Engineer: The target is an archaeal protein with an ArnR1-like winged helix-turn-helix domain.

Target sequence: MTRDRRSKLDLYADILEAIKEKSRKTHIVYKANLNFKRCEDYLQELKDNGLIKVKAHSPLQWDVTEKGKEFLEKYDQLRDLLPR

Starting 94-residue minibinder: SEELVEEARLQIAALREAGRDLERLRAFLDIVEEFLNDVEDSPELVKVLIREFIRILRRIIRQLEASGDDSPEARRVIRELRRAIRRLERRLAQ

Predicted complex (target, then binder):
């Protein structure tokens, strides 16, 4: 995959992986290579689609839901088939 | 003749590679269907996935056309890719 412009699917997967590593927004921004505003927008989208949930509020932390884990599993399966 | 044996080996290798490509395509499309079914209660996520899947399939078609492979098997793979794109486009319109 080119890194110049990620698809929304790739961005979702990158954010989900970053949350699994550490749940705070500043870590997610660094690992997903986003600015703060775009990260907030994507986190809201992922939450609205049920892929993540709020883990804690002080400080704000995120967790990947079971639906989000299944999403990432399917993403990885598809990625494994695409190198052709 | 030794030349005829070698030519047969090359043809057998090409047929096996084409078979693997079609098998991988079918496995890919099966997982796409499962993925869409898993998220069907999230209409906006379904649309995101369908648009991305169409983009991926079109990219594969472009790569196959650019490779210069004009074999019957390559043409079959392209036809199956185009059919899958049409199915996804119809689902996106719903």
């Amino acid at each position: 995959m080119t890194r110049d412009r990620r698809s929304k699917l790739d961005l979702y997967a990158d954010i989900l992986e970053a949350i699994k590593e550490k749940s705070r927004k500043t870590h997610i921004v660094y690992k997903a290579n986003l600015n703060f505003k775009r990260c907030e927008d994507y986190l809201q989208e992922l939450k609205d689609n049920g892929l993540i949930k709020v883990k804690a509020h002080s400080p704000l932390q995120w967790d990947v839901t079971e639906k989000g884990k299944e999403f990432l599993e399917k993403y990885d399966q598809l990625r494994d088939l695409l190198p052709r | 003749s030794e030349e005829l044996v070698e030519e047969a080996r090359l043809q057998i290798a090409a047929l096996r590679e084409a078979g693997r490509d079609l098998e991988r395509l079918r496995a890919f499309l099966d997982i796409v269907e499962e993925f869409l079914n898993d998220v069907e209660d999230s209409p906006e996520l379904v649309k995101v996935l369908i648009r991305e899947f169409i983009r991926i399939l079109r990219r594969i078609i472009r790569q196959l056309e650019a490779s210069g492979d004009d074999s019957p098997e390559a043409r079959r793979v392209i036809r199956e890719l185009r059919r899958a794109i049409r199915r996804l486009e119809r689902r996106l319109a719903q």

Where do they meet?

Analyst: The binder's second and third helices cover a hydrophobic strip formed by target L9, Y12, F71, L78, L81 and L82. Its connecting loop lies near target K67, and target K74 borders the strip. All structures and binding effects here are computed, not measured.

Engineer: What happens with binder edits F28E and R59N?

Analyst: Predicted affinity is much lower, and the variant has no reliable placement. Binder F28 rests against target L78, L81 and L82, probably a poor setting for a carboxylate. Binder R59 has no consistent partner, but its edit may contribute.

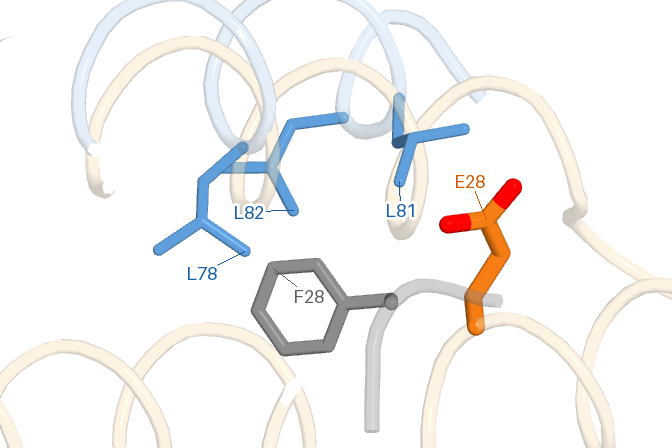
F28E overlaid on the earlier pose near target L78, L81 and L82, with the old side chain gray, the new orange and target residues blue. The close-ups each come from a single predicted structure, whose polar contacts are dashed; the text goes by what most predictions agree on, which may be fewer bonds.

Engineer: And F28E with I60N?

Analyst: Again a large predicted loss, with placement uncertain. Binder I60 only grazes target L82, so suspicion falls on the shared glutamate, though neither variant isolates it.

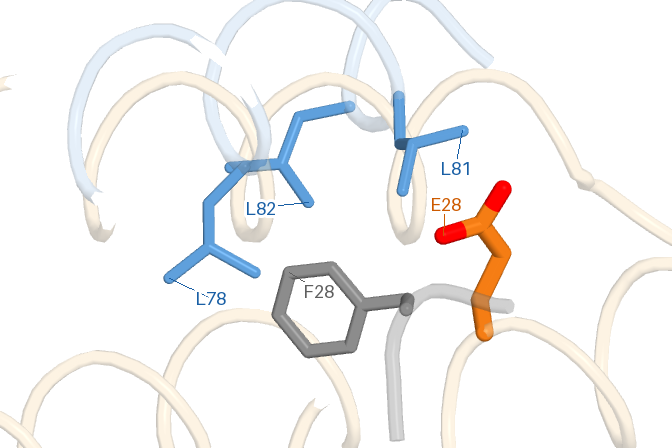
F28E overlaid on the earlier pose beside target L78, L81 and L82.

Engineer: What about D41V and S42N in the loop?

Analyst: They are expected to reduce affinity sharply, and no dependable pose emerges. Originally, binder D41 forms a salt bridge with target K67, and binder S42 hydrogen-bonds to it. Valine cannot replace that charge pairing, which may explain part of the loss.

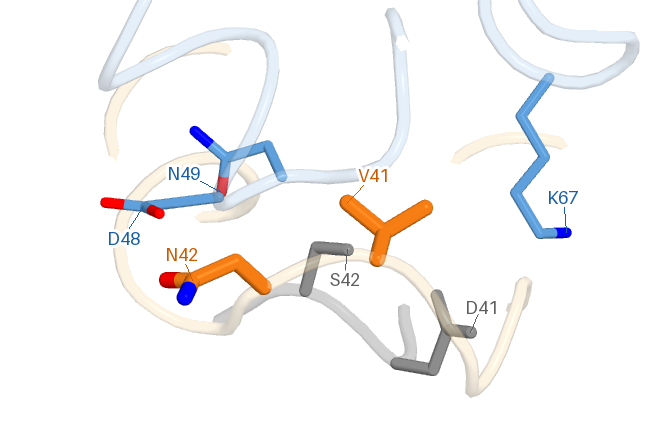
D41V and S42N with target D48, N49 and K67.

Engineer: How do A27Q and D38L in helix 2 fare?

Analyst: Predicted affinity is higher, and this becomes the working design. Binder Q27 keeps alanine's contact with target L81. Binder L38 trades a salt bridge to target K74 for packing against target K67, E70 and F71, while binder E34 takes over the bridge. Covering the aromatic ring while keeping the lysine paired plausibly helps, though either edit could contribute.

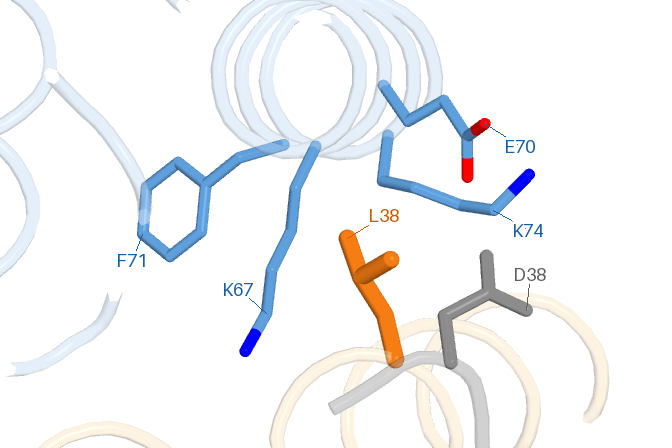
D38L with target K67, E70, F71 and K74.

Engineer: E34R and V39I?

Analyst: Predicted affinity is essentially unchanged, so neither is kept. Binder R34 loses the salt bridge and only brushes target K74, while binder I39 meets target F71 as valine does. The bridge appears dispensable here.

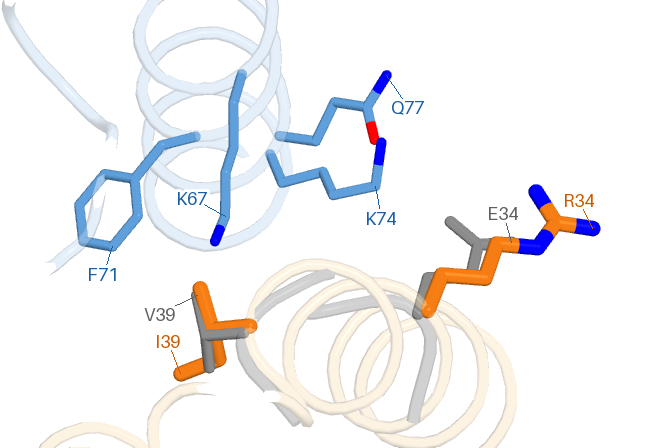
V39I and E34R with target K67, F71, K74 and Q77.

Engineer: What comes of I31L with S42Y?

Analyst: A predicted loss. Binder L31 retains target Q77, L78 and L81 and adds K74. Binder Y42 spreads over target D48, N49, G50 and K67, but loses serine's hydrogen bond to target N49. Broader contact need not mean better fit.

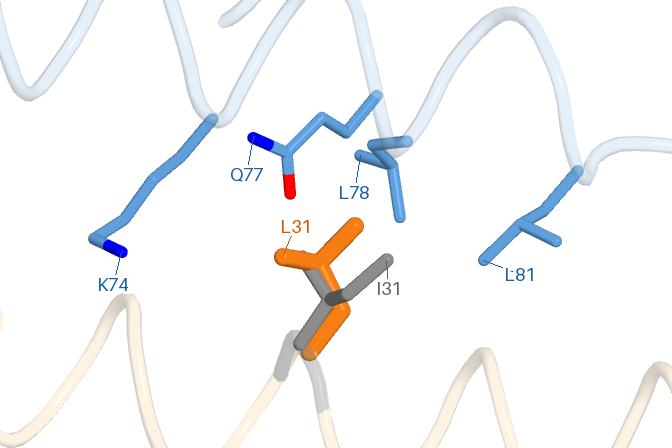
I31L with target K74, Q77, L78 and L81.

Engineer: V39F and I56Q?

Analyst: Predicted affinity is far lower. Binder F39 reaches beyond target F71 to L51 and K67, but binder L38 loses that ring. In helix 3, binder Q56 gives up isoleucine's contact with target L82. Crowding and lost hydrophobic cover are both plausible causes.

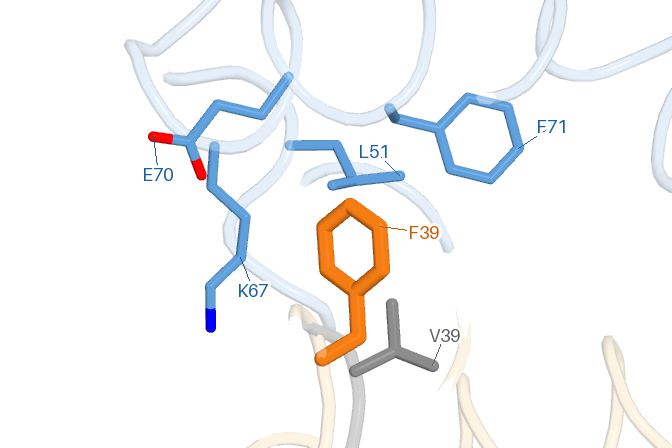
V39F with target L51, K67, E70 and F71.

Engineer: How about E34I and I60T?

Analyst: These bring a large predicted loss. Binder I34 touches target K74 without a salt bridge, binder T60 loses a faint contact with target L82, and binder V39 and L45 leave target F71. Since E34R is tolerated, the missing bridge alone seems an insufficient explanation.

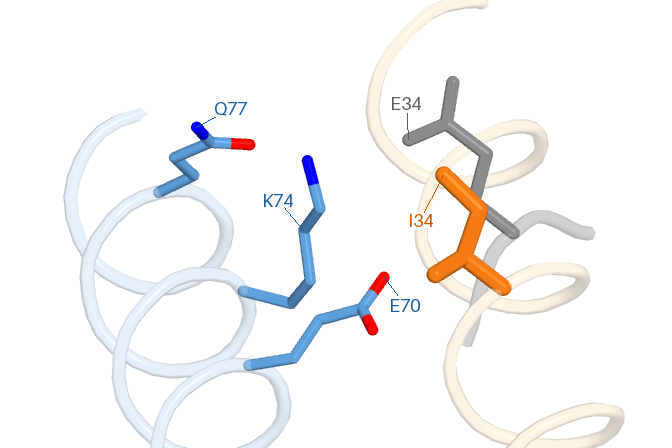
E34I with target E70, K74 and Q77.

Engineer: L45A and I60L, both in helix 3?

Analyst: The pair is expected to reduce affinity greatly. Binder L45 sits against target Y12, N49 and F71, whereas alanine just skims N49. Binder L60 meets target L82 more fully, but apparently cannot offset the likely gap among those rings.

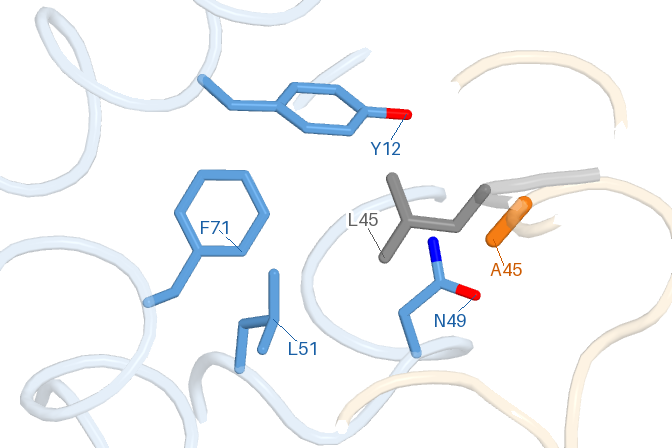
L45A with target Y12, N49, L51 and F71.

Engineer: Suppose I31L comes with R24E?

Analyst: Predicted affinity is lower. Binder residue 24 swaps a marginal contact with target L81 for one with R84. Binder L31 gains target K74 but loses L81. Both I31L variants fall behind, hinting that isoleucine's branching fits better.

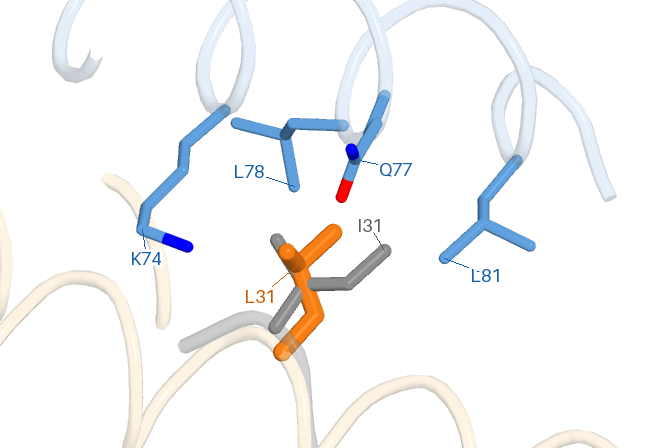
I31L beside target K74, Q77, L78 and L81.

Engineer: What do F35Y and E52N do?

Analyst: Predicted affinity holds about level, and the working design stays. Binder Y35 preserves the packing against target F71, K74, Y75 and L78, adding a hydrogen bond to the F71 backbone. Binder N52 keeps target S7 and L9 while removing a like charge near target D10. Neither apparent advantage yields a net gain.

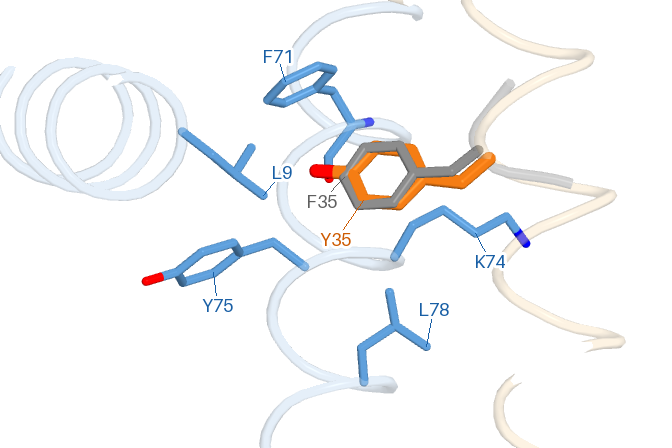
F35Y with target L9, F71, K74, Y75 and L78.

Engineer: R55K and I56M?

Analyst: There is no clear predicted change, so neither carries forward. Binder K55 drops arginine's slight contact with target S7. Binder M56 still covers target L82, suggesting another hydrophobic side chain can serve there.

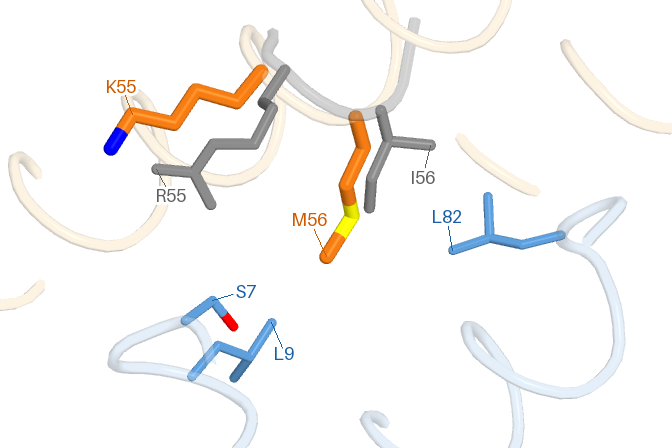
I56M and R55K with target S7, L9 and L82.

Engineer: And E34Q with D41W?

Analyst: They are expected to reduce affinity. Binder Q34 replaces the salt bridge to target K74 with a hydrogen bond. Binder W41 abandons its bridge to target K67 for target N49, L51 and F71. The added bulk may not repay losing both charge pairs.

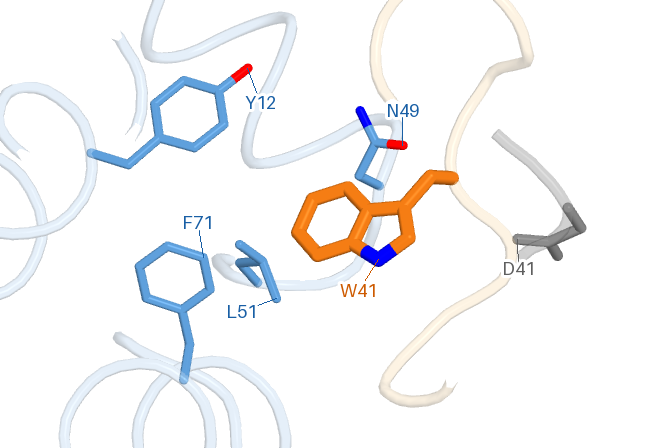
D41W with target Y12, N49, L51 and F71, the old binder overlaid on the new pose.

Engineer: What about Q27R and F28N?

Analyst: A predicted gain, making this the working design. Binder R27 has only light contact with target L81, while binder N28 meets L81 instead of phenylalanine's L78 and L82. The binder repositions, bringing its F35 and V48 against target L9, which may explain the gain. Position 28 evidently needs no ring, so the trouble with F28E may be its charge.

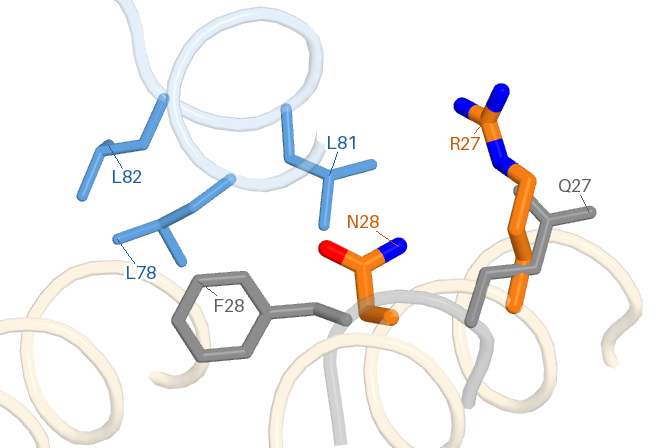
F28N and Q27R with target L78, L81 and L82.

Engineer: R24H and E52G?

Analyst: Predicted affinity is about the same, and neither is adopted. Binder H24 reaches target L81, where arginine has no lasting contact. Binder G52 gives up glutamate's packing against target L78 and its salt bridge to target R79. These effects may cancel.

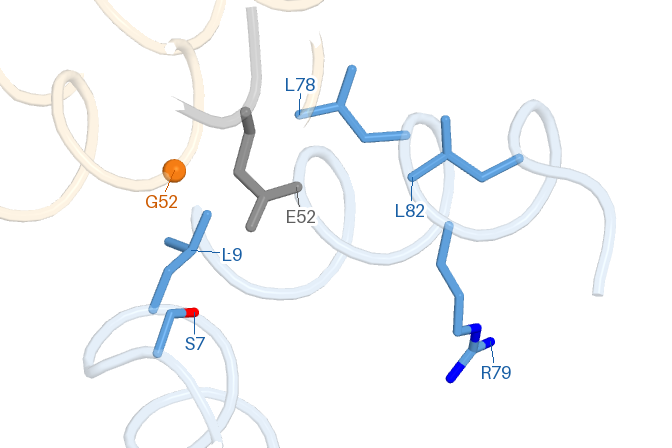
E52G with target S7, L9, L78, R79 and L82.

Engineer: And R24H with E44V?

Analyst: This pair is expected to enhance affinity and joins the working design. Binder H24 lies against target L81 and L82, and binder I31 regains target L78. Binder residue 44 exchanges a slight contact with target K8 for slight ones with Y12 and N49. Histidine's ring plausibly suits the leucines, but its share is not isolated.

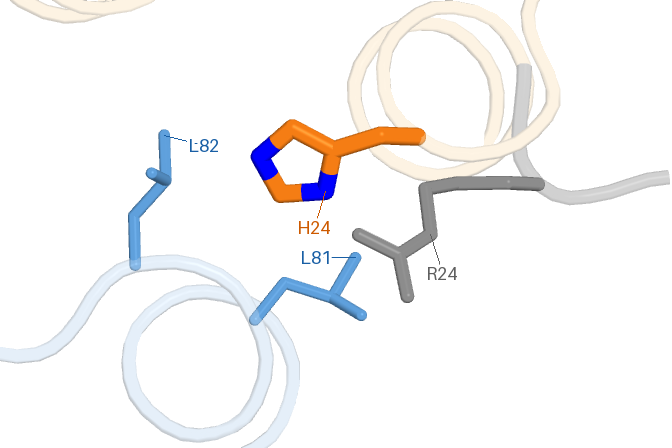
R24H with target L81 and L82.

Engineer: How does E34R fare with F35G?

Analyst: Predicted affinity is much lower. The binder sits differently, its R34 meeting target L81 instead of K74. Glycine removes the ring that spans target L9, F71, K74 and Y75, leaving faint contacts with L78 and L81. With E34R tolerated earlier, F35G is the likelier cause, and glycine can also destabilize a helix.

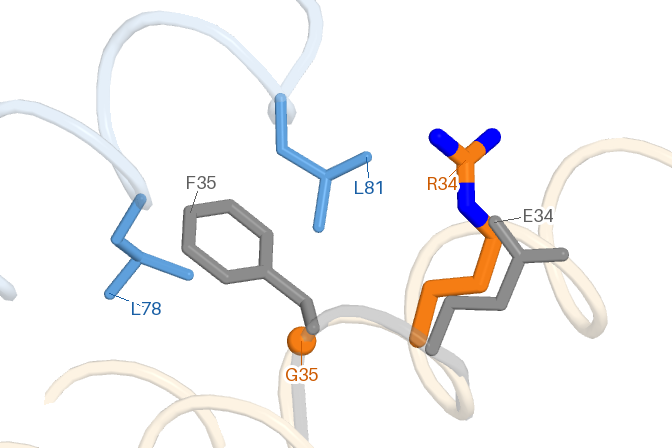
F35G and E34R with target L78 and L81, the old binder overlaid on the new pose.

Engineer: L38E and R59E?

Analyst: The predicted loss is large. The binder moves, and its E38 leaves target E70 and F71, only grazing K74. Binder E59 loses arginine's contact with target L82 and its hydrogen bond to the target P83 backbone. Repulsion from target E70 and loss of that hydrogen-bond donor could both matter.

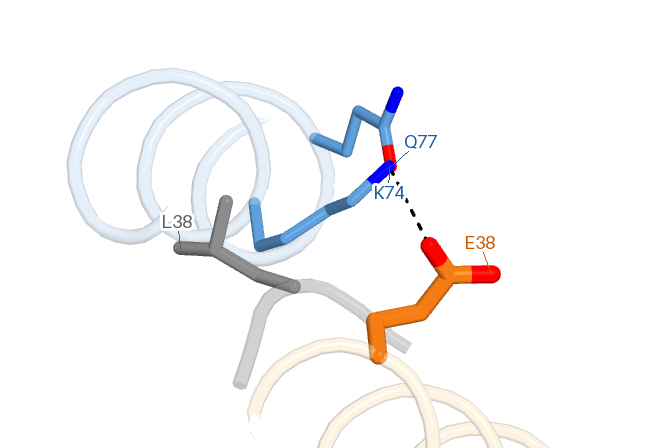
L38E with target K74 and Q77, the old binder overlaid on the new pose.

Engineer: Which design comes out best overall?

Analyst: The one carrying R24H, A27R, F28N, D38L and E44V. Its predicted affinity is far higher than the start's, and its modelled interface is confident.

Final sequence: SEELVEEARLQIAALREAGRDLEHLRRNLDIVEEFLNLVEDSPVLVKVLIREFIRILRRIIRQLEASGDDSPEARRVIRELRRAIRRLERRLAQ

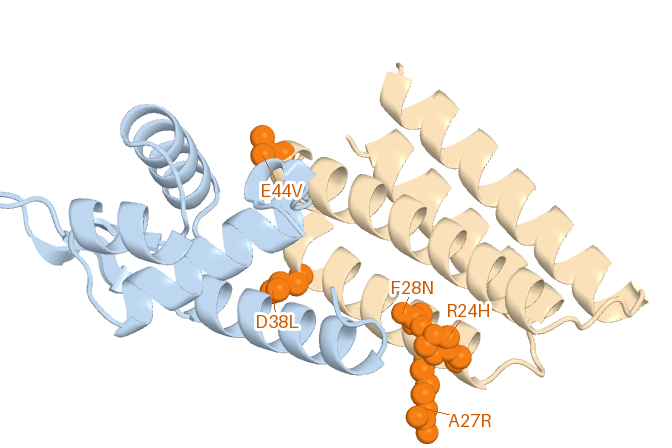
The whole final complex, with the target pale blue, the binder pale orange and side chains that differ from the start as orange spheres.

Engineer: So what does this target want from a binder?

Analyst: The predictions favor hydrophobic cover along the strip, though paired edits leave individual preferences tentative. Around target L9, Y12, F71 and Y75, that means an aromatic at binder 35, leucines at 38 and 45, and valine or isoleucine at 39. Target L78, L81 and L82 suit binder I31 and isoleucine or methionine at 56, flanked by H24, R27 and N28.

At the edges, the predictions favor keeping binder D41 and S42 in the loop, and R59 as a donor to the target backbone. Binder 34, 52 and 55 tolerate some substitution. They disfavor glutamate at binder 28, 38 or 59, shrinking 35 or 45, glutamine at 56, and bulky aromatics at 39, 41 or 42. Every variant altering binder I60 has much lower predicted affinity, so it is safest left alone.